Biochemist: An arginine stands out in a helix near the C terminus of our target, a chromo shadow domain-containing protein from Acrobeloides nanus. The binder is an antibody Fv, numbered sequentially along each chain.

Target: NEPTQKKATVETPKEKPKESYGITRSDAVDFIIGVKKDEHDEELEALVKYKNGNDEFIPTSIVAELAPKDLIQYYESRLRFLQA

Starting Fv: VH: EVQLQQSGPELVRPGASMKISCKASGYTFTDFNMNWVKQSHGKNLEWIGLIDFGKGGTSYNQKFKGKATLTVDKSSSTAYMELLSLTSEDSAVYYCARIIILILTEEDESYWGQGTTLTVSS VL: QAVVTQESALTTSPGETVTLTCRSSTGAGITVYHANWVQEKPDHLFTGLIGGKNNRSPGVPARFSGSLIGDKAALTITGAQTEDEAIYFCALLDSGHWVFGGGTKLTVL

Predicted starting complex, target first:
């Protein structure tokens, strides 16, 4: 059962420059649709919906820097406390 | 115990509009997005779009922009989809569905409504 | 826009292992995190099976598992049961949009 990072992981697998993301170009964030692990199961990415109608996955470290309130609001609405 | 209960079947005339409701119960609905899906007669499924219950933000499949409008009523835990300028090609079964991309919760379940059959008849 | 392709039909027998596949025409969205598997039983009864990080929904039998095989997402049923007879759809997340495959009708005889 061989793991394969084939065409489905086409781009250079790591982070794109911060400048490539719409939030660095003053695209206003509408809301965060969801958060997932990246294809390497190492980092979180947020699916950011912009008010201009575009969306993209952005590492949450970058979202935390450039749109922290949107990320905090997303996390707060999804918190679950696991205590038995 | 999660339930998504949709409004009943509709027969409408071409050119009209209609609104389908989806009442959520059994979970904290403001924590999740609500997705809408069209099932055509050939059993194909098409994603229409989603709406965030909390903020009301929407994302649409381009094919359905101008055709579908998604809204929520937080006080009644109900999501709505309005379909505009109906034609016979809009005849289908429509579903609301909680489809999850969340990995920060342990409850990564998807739930589907029972479907609402729309017939557009001239 | 990606086109998601699944086998139209497969036949298996109780106790056998069967694998359903799901392929994107562009390769977009093929990761375990972007594939969702949904079961449709008669009268439009949809049940989510596998989502996210290959997570089975609560109540879904352990015989269902998701994986990647080459350039395809795969749903494997290890030890199929007669009640697994159903239509199985995959959905891939492509640039923030869910794209559904055409569904695979699984017959268990």
């Amino acid at each position: 059962n061989e793991p394969t990072q084939k065409k489905a992981t086409v781009e250079t697998p790591k982070e794109k420059p911060k400048e490539s993301y719409g939030i660095t170009r003053s695209d206003a964030v509408d809301f965060i649709i969801g958060v997932k692990k990246d294809e390497h199961d190492e980092e979180l990415e947020a699916l950011v919906k912009y008010k201009n109608g575009n969306d993209e996955f952005i590492p949450t470290s970058i979202v935390a820097e450039l749109a922290p309130k949107d990320l905090i609001q997303y996390y707060e609405s999804r918190l679950r406390f696991l205590q038995a | 115990e999660v339930q998504l209960q949709q409004s009943g079947p509709e027969l409408v005339r071409p050119g009209a509009s209609m609104k389908i409701s989806c009442k959520a119960s059994g979970y904290t609905f403001t924590d999740f997005n609500m997705n809408w899906v069209k099932q055509s007669h050939g059993k194909n499924l098409e994603w229409i779009g989603l709406i965030d219950f909390g903020k009301g933000g929407t994302s649409y499949n381009q094919k359905f922009k101008g055709k579908a409008t998604l809204t929520v009523d937080k006080s009644s835990s109900t999501a709505y989809m309005e379909l505009l300028s109906l034609t016979s090609e809009d005849s289908a079964v429509y579903y609301c569905a909680r489809i999850i991309i969340l990995i920060l919760t342990e409850e990564d379940e998807s739930y589907w409504g029972q479907g609402t059959t729309l017939t557009v008849s001239s | 826009q990606a086109v998601v392709t699944q086998e139209s039909a497969l036949t298996t027998s109780p106790g056998e292992t069967v694998t359903l596949t799901c392929r994107s025409s562009t390769g977009a969205g093929i990761t375990v995190y972007h594939a969702n598997w949904v079961q449709e039983k008669p009268d439009h009864l949809f049940t989510g099976l596998i989502g996210g990080k290959n997570n089975r929904s609560p109540g879904v039998p352990a015989r269902f598992s998701g994986s990647l095989i080459g350039d395809k997402a795969a749903l494997t049923i290890t030890g199929a049961q007669t009640e697994d007879e159903a239509i199985y759809f995959c959905a891939l997340l492509d640039s923030g949009h869910w794209v559904f495959g055409g569904g695979t009708k699984l017959t268990v005889l």

Structural biologist: Every structure and outcome here is a computed prediction, untested by experiment. Each mutant is compared with the parent sequence, the best so far. Antibody residues are marked heavy or light, and unmarked ones are the target's.

Biochemist: What does heavy Gly57→Thr do?

Structural biologist: It is predicted to be damaging. Neither the starting Fv nor this CDR-H2 mutant docks reliably, so contacts cannot say why.

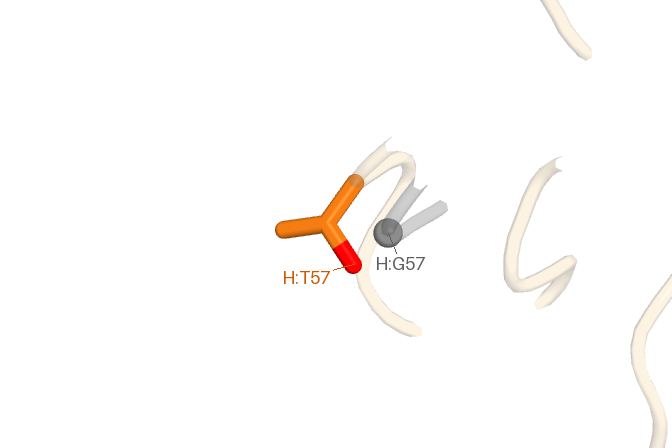
Heavy Gly57→Thr, with the old binder overlaid on the new pose and no target residue nearby; close-ups show old side chains gray, new ones orange and target residues blue. Dashes in these pictures mark polar contacts in a single prediction; a bond that most other predictions lack is treated as absent in the text.

Biochemist: And heavy Thr58→Ile + heavy Ile103→Gln + heavy Glu106→Val + light Lys53→Tyr?

Structural biologist: The combination is predicted to be damaging. These swaps span CDR-H2, CDR-H3 and CDR-L2, and with docking still uncertain, none can be singled out.

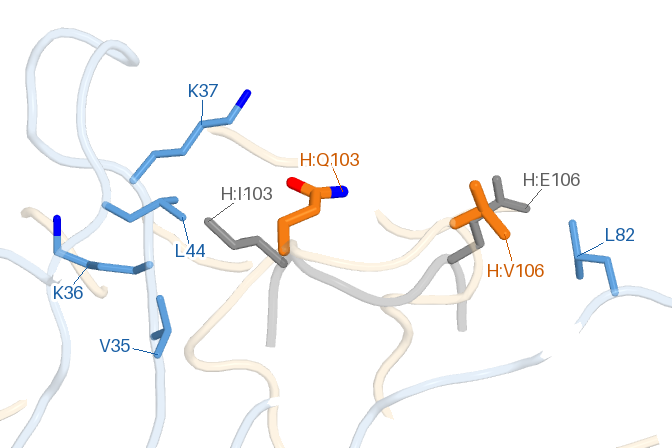
Heavy Ile103→Gln + heavy Glu106→Val, with target Val35, Lys36 and Lys37.

Biochemist: Heavy Thr30→Asp?

Structural biologist: That is predicted to be tolerated. The added negative charge in CDR-H1 leaves the placement unresolved.

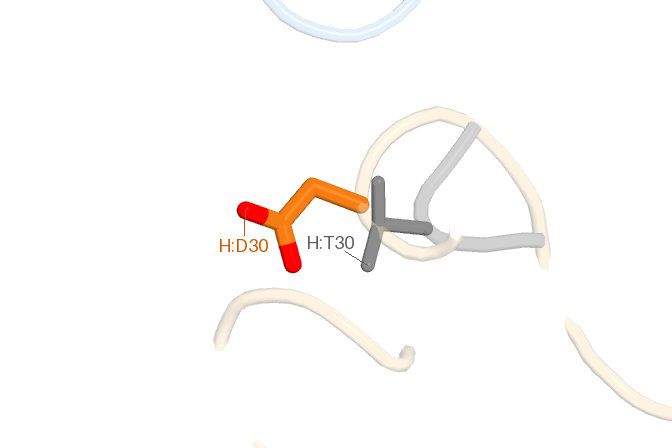
Heavy Thr30→Asp, with no target residue close enough to draw.

Biochemist: What about light His34→Gln?

Structural biologist: Tolerated too, by prediction. CDR-L1 trades a ring for an amide, and no dependable pose emerges.

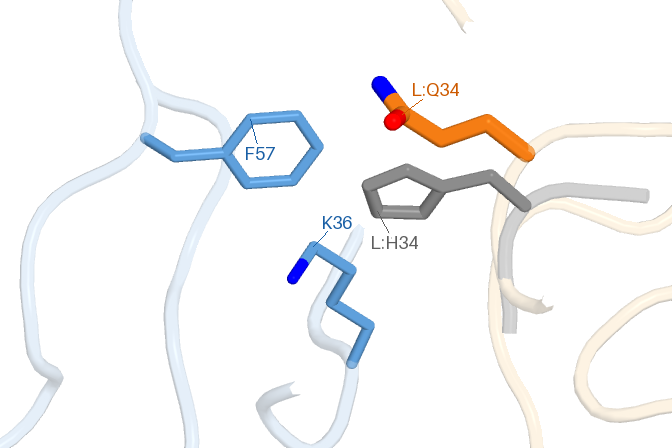
Light His34→Gln, with target Lys36 and Phe57.

Biochemist: Heavy Phe32→Tyr + heavy Leu50→Ile + heavy Gly57→Asp + heavy Ile103→Arg?

Structural biologist: This mutant is predicted to be damaging. It alters all three heavy-chain CDRs but has no trustworthy interface to interpret, so the starting Fv remains the parent sequence.

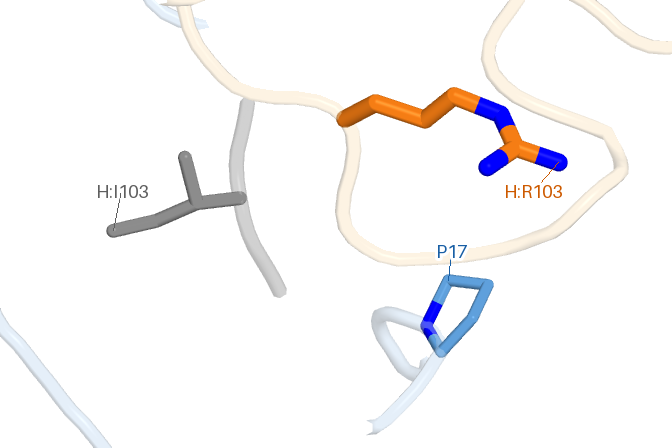
Heavy Ile103→Arg, with target Pro17 and the old binder overlaid on the new pose.

Biochemist: How does heavy Asp31→Gly + heavy Leu104→His fare?

Structural biologist: The pair is predicted to be advantageous, and a credible pose appears. In CDR-H1, the backbone of heavy Gly31 hydrogen-bonds to Arg78, that helical arginine. In CDR-H3, heavy His104 only grazes Val35 and Tyr74. Losing a side chain may let CDR-H1 approach the helix, although neither swap is isolated. Both enter the parent sequence.

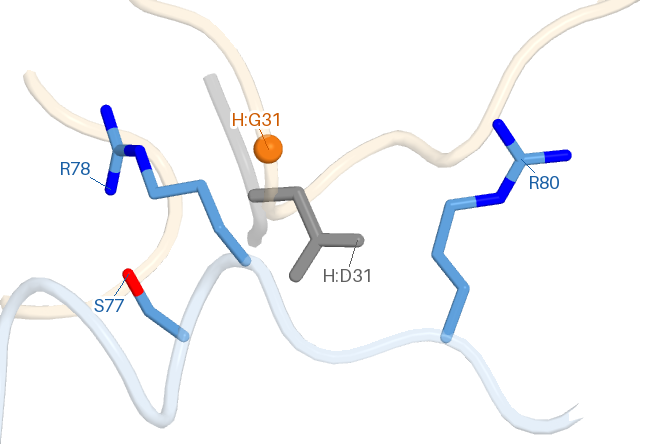
Heavy Asp31→Gly, with target Ser77, Arg78 and Arg80.

Biochemist: Heavy Asp52→Asn?

Structural biologist: It is predicted to be advantageous, and is kept. In CDR-H2, the aspartate lies against Phe31 and forms a salt bridge with Arg78, while the asparagine retains only the Phe31 contact. A lost salt bridge hardly explains the gain, but a neutral amide may be cheaper to bury beside an aromatic ring.

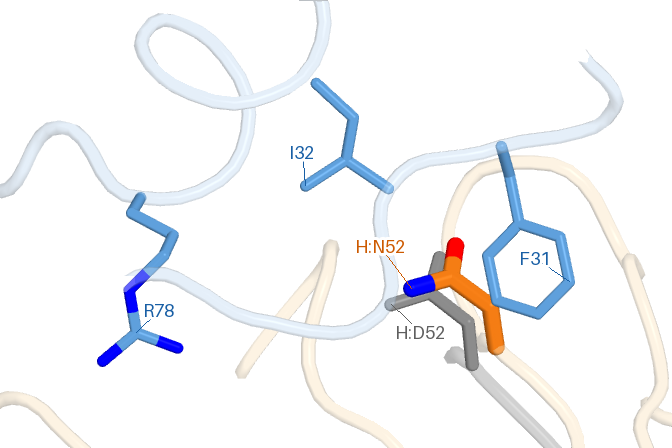
Heavy Asp52→Asn, with target Phe31, Ile32 and Arg78.

Biochemist: What happens with heavy Ile103→Pro?

Structural biologist: The prediction is that it is damaging. The isoleucine rests against Val35 and Lys36 on a target strand, and its backbone hydrogen-bonds to that of Val35. Proline keeps no lasting contact. It lacks an amide hydrogen and restricts the backbone, either of which could spoil pairing with a strand.

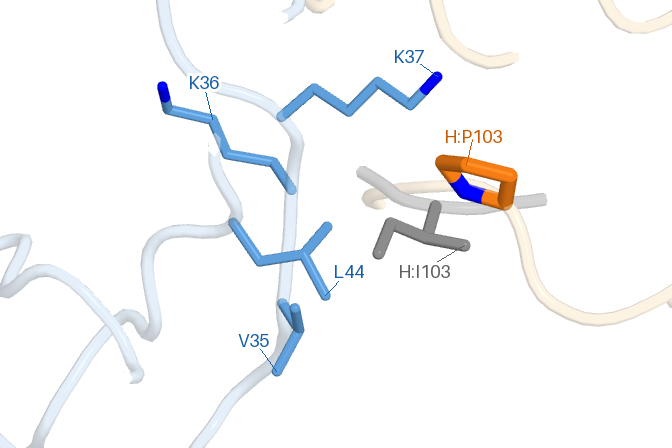
Heavy Ile103→Pro, with target Val35, Lys36, Lys37 and Leu44.

Biochemist: Heavy Ser59→Gln + heavy Glu107→Tyr + light Ile30→Val + light Gly96→Arg?

Structural biologist: Together they are predicted to be damaging. Heavy Gln59 keeps the serine's hydrogen bond to Lys49 and adds one to Asp55, but no longer packs against Lys49. Heavy Tyr107 still touches Arg80, while the glutamate's salt bridge passes to heavy Glu109. Light position 30 stays off the target. In CDR-L3, light Arg96 leans on Asp55 in place of the glycine's backbone hydrogen bond, and light Leu93 leaves Phe57. Disturbing that loop may outweigh the gains, though the blame cannot be assigned.

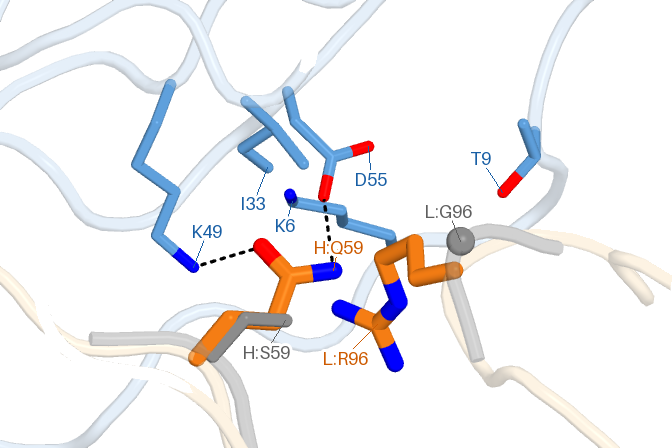
Heavy Ser59→Gln + light Gly96→Arg, with target Ile33, Lys49 and Asp55 and the old binder overlaid on the new pose.

Biochemist: And heavy Phe32→Tyr + heavy Ile101→Leu + heavy Leu102→Gln + heavy His104→Leu?

Structural biologist: This set is predicted to be strongly advantageous, and becomes the parent sequence. Heavy Tyr32 lies against Arg78, as the phenylalanine does. Heavy position 101 moves from Ile33 to cover Gly34, Val35, Lys36 and Phe57. Heavy Gln102 turns a glancing touch into packing against Lys36 and a hydrogen bond to the Lys37 backbone. The restored heavy Leu104 meets Val35 and Lys37, whereas the histidine has no stable contact in the previous parent.

Elsewhere, heavy Lys55 gains contact with Phe31, and heavy Glu107 loses its Arg80 salt bridge. I infer that CDR-H3 fits the strand better, with leucines covering nonpolar surface and glutamine satisfying exposed backbone, but the credit belongs to the group.

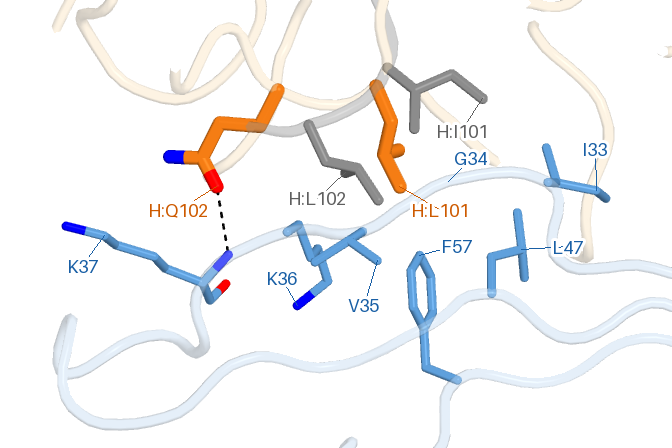
Heavy Ile101→Leu + heavy Leu102→Gln, with target Ile33 through Lys37 and Phe57.

Biochemist: Heavy Thr28→Asn + heavy Leu101→Ser + light Leu93→Asp + light Ser95→Asp?

Structural biologist: Those are predicted to be severely damaging. Heavy Asn28 gives up the threonine's packing and backbone hydrogen bond with Arg80 and just brushes Ser77. Heavy Ser101 only skims Val35 and Lys36. Light Asp93 trades Phe57 contact for a salt bridge with Lys36, and light position 95 stays marginal beside Asp55. Heavy Gln102 and heavy Leu104 release Lys37, and heavy Lys55 leaves Phe31. Removing both leucines from Phe57 probably costs more than the salt bridge repays.

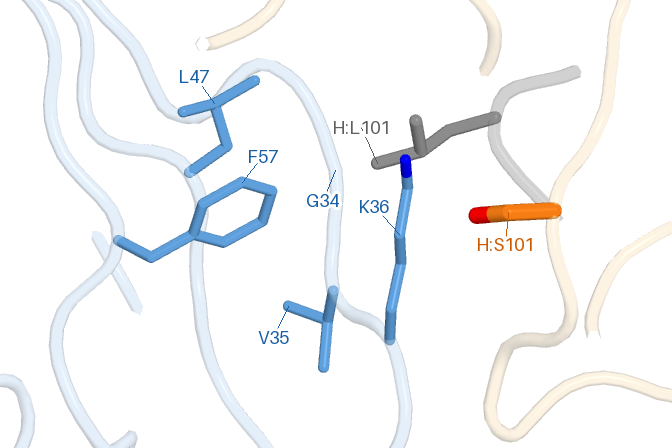
Heavy Leu101→Ser, with target Gly34, Val35, Lys36 and Phe57.

Biochemist: What about heavy Thr28→Asn + light Thr31→Ser?

Structural biologist: They are predicted to be tolerated, with no gain to carry forward. Heavy Asn28 again loses Arg80 and grazes Ser77, and neither residue at light position 31 engages the target. That Arg80 contact seems dispensable, which points to the other swaps in the previous mutant.

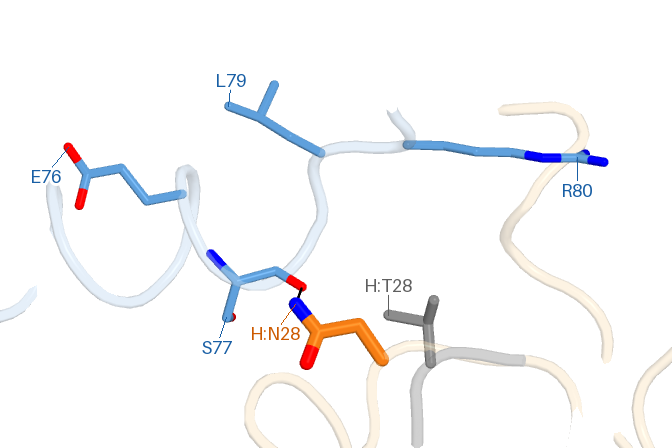
Heavy Thr28→Asn, with target Glu76, Ser77 and Arg80.

Biochemist: Heavy Tyr32→Gly + heavy Ser59→Asp + heavy Leu101→Ser + light Leu93→Phe?

Structural biologist: The prediction here is very damaging, and the pose moves. Heavy Gly32 abandons Arg78 for a faint touch on Ser77. Heavy Asp59 forms a salt bridge with Lys49 but sits near the like-charged Asp55. Heavy Ser101 only skims the strand, and light Phe93 shifts from Phe57 to Ile33 and Leu47.

Heavy Asn33 and heavy Arg98 find new backbone hydrogen bonds, but heavy Gly31 loses Arg78, heavy Lys55 loses Phe31 and heavy Gln102 loses Lys36. Both mutants carrying heavy Ser101 fall sharply, which suggests the leucine matters without isolating it.

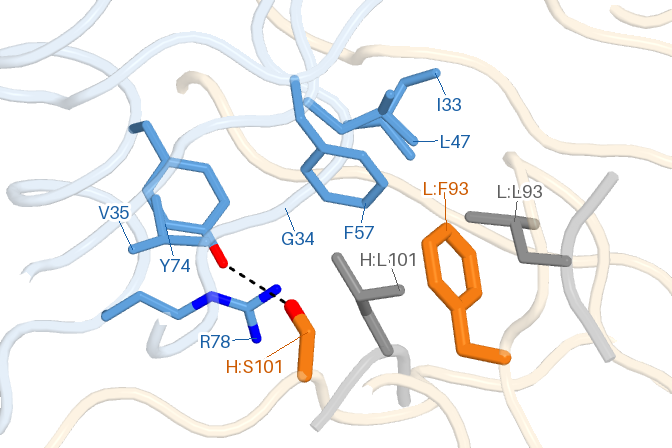
Heavy Leu101→Ser + light Leu93→Phe, with target Ile33, Val35, Leu47 and Phe57.

Biochemist: Heavy Tyr32→Gln + heavy Asp108→Glu?

Structural biologist: This pair is predicted to be tolerated, leaving the parent sequence in place. Heavy Gln32 exchanges Arg78 for contact with Ser77 and a hydrogen bond to its backbone. Heavy Glu108 preserves the aspartate's salt bridge with Arg78 and adds packing. Heavy Asn33 gains Phe31 and the Ile32 backbone, while heavy Gly31 loses Arg78, heavy Lys55 loses Phe31, and heavy Arg98 comes near Arg78's positive charge. The changes appear to cancel.

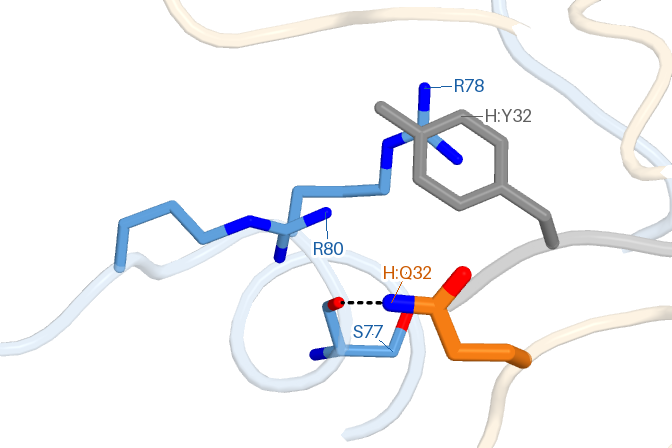
Heavy Tyr32→Gln, with target Ser77, Arg78 and Arg80.

Biochemist: Light Thr31→Ser alone?

Structural biologist: It is predicted to be tolerated, and is not adopted. Neither side chain holds on to the target, so losing a methyl group plausibly matters little.

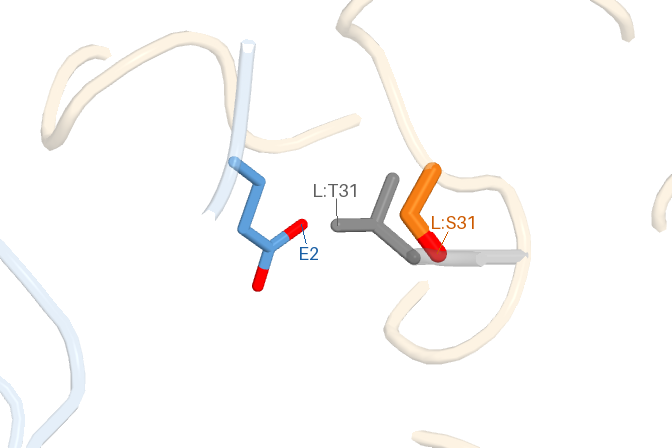
Light Thr31→Ser, with target Glu2.

Biochemist: And heavy Gly31→Tyr?

Structural biologist: That swap is predicted to be highly damaging. The backbone hydrogen bond to Arg78 survives and the ring adds contact with Ser77, so the contacts alone do not explain it. Glycine's small size or backbone freedom may suit this spot beside the helix, which would also fit the uncertain docking with aspartate here.

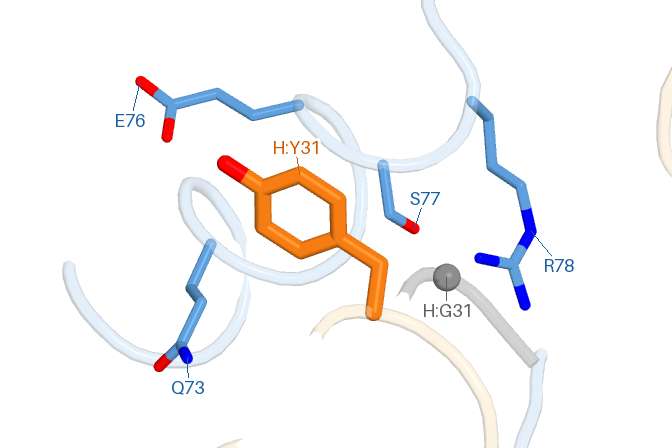
Heavy Gly31→Tyr, with target Gln73, Glu76, Ser77 and Arg78.

Biochemist: Which design is best overall?

Structural biologist: The one carrying heavy Asp31→Gly + heavy Phe32→Tyr + heavy Asp52→Asn + heavy Ile101→Leu + heavy Leu102→Gln, with heavy position 104 back at leucine. It is predicted to be far better than the start, though its interface is modelled with only moderate confidence.

Final Fv: VH: EVQLQQSGPELVRPGASMKISCKASGYTFTGYNMNWVKQSHGKNLEWIGLINFGKGGTSYNQKFKGKATLTVDKSSSTAYMELLSLTSEDSAVYYCARIILQILTEEDESYWGQGTTLTVSS VL: QAVVTQESALTTSPGETVTLTCRSSTGAGITVYHANWVQEKPDHLFTGLIGGKNNRSPGVPARFSGSLIGDKAALTITGAQTEDEAIYFCALLDSGHWVFGGGTKLTVL

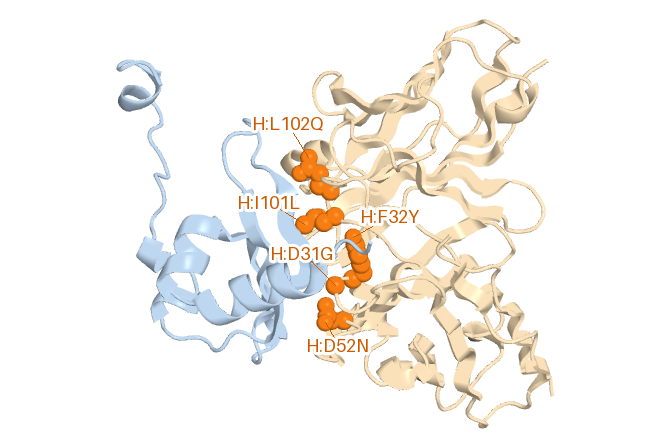
The final complex, with the target pale blue, the binder pale orange and side chains that differ from the start as orange spheres.

Biochemist: So what does this target want from a binder?

Structural biologist: The predictions favor nonpolar cover for the Gly34 to Lys37 stretch and Phe57, supplied by heavy Leu101, heavy Leu104 and light Leu93, with heavy Gln102 bonding to the target backbone. At Arg78 they favor glycine at heavy 31 and an acid at heavy 108, while heavy 32 can be tyrosine or, alongside heavy Glu108, glutamine. Beside Phe31 they prefer neutral asparagine at heavy 52. Around this core, heavy Ser59 meets Lys49, heavy Lys55 pairs with Asp70, and light Lys53 with Asp41.

They argue against bulk at heavy 31, proline at heavy 103 and, less directly, serine at heavy 101. They also discourage giving up nonpolar packing to gain a salt bridge.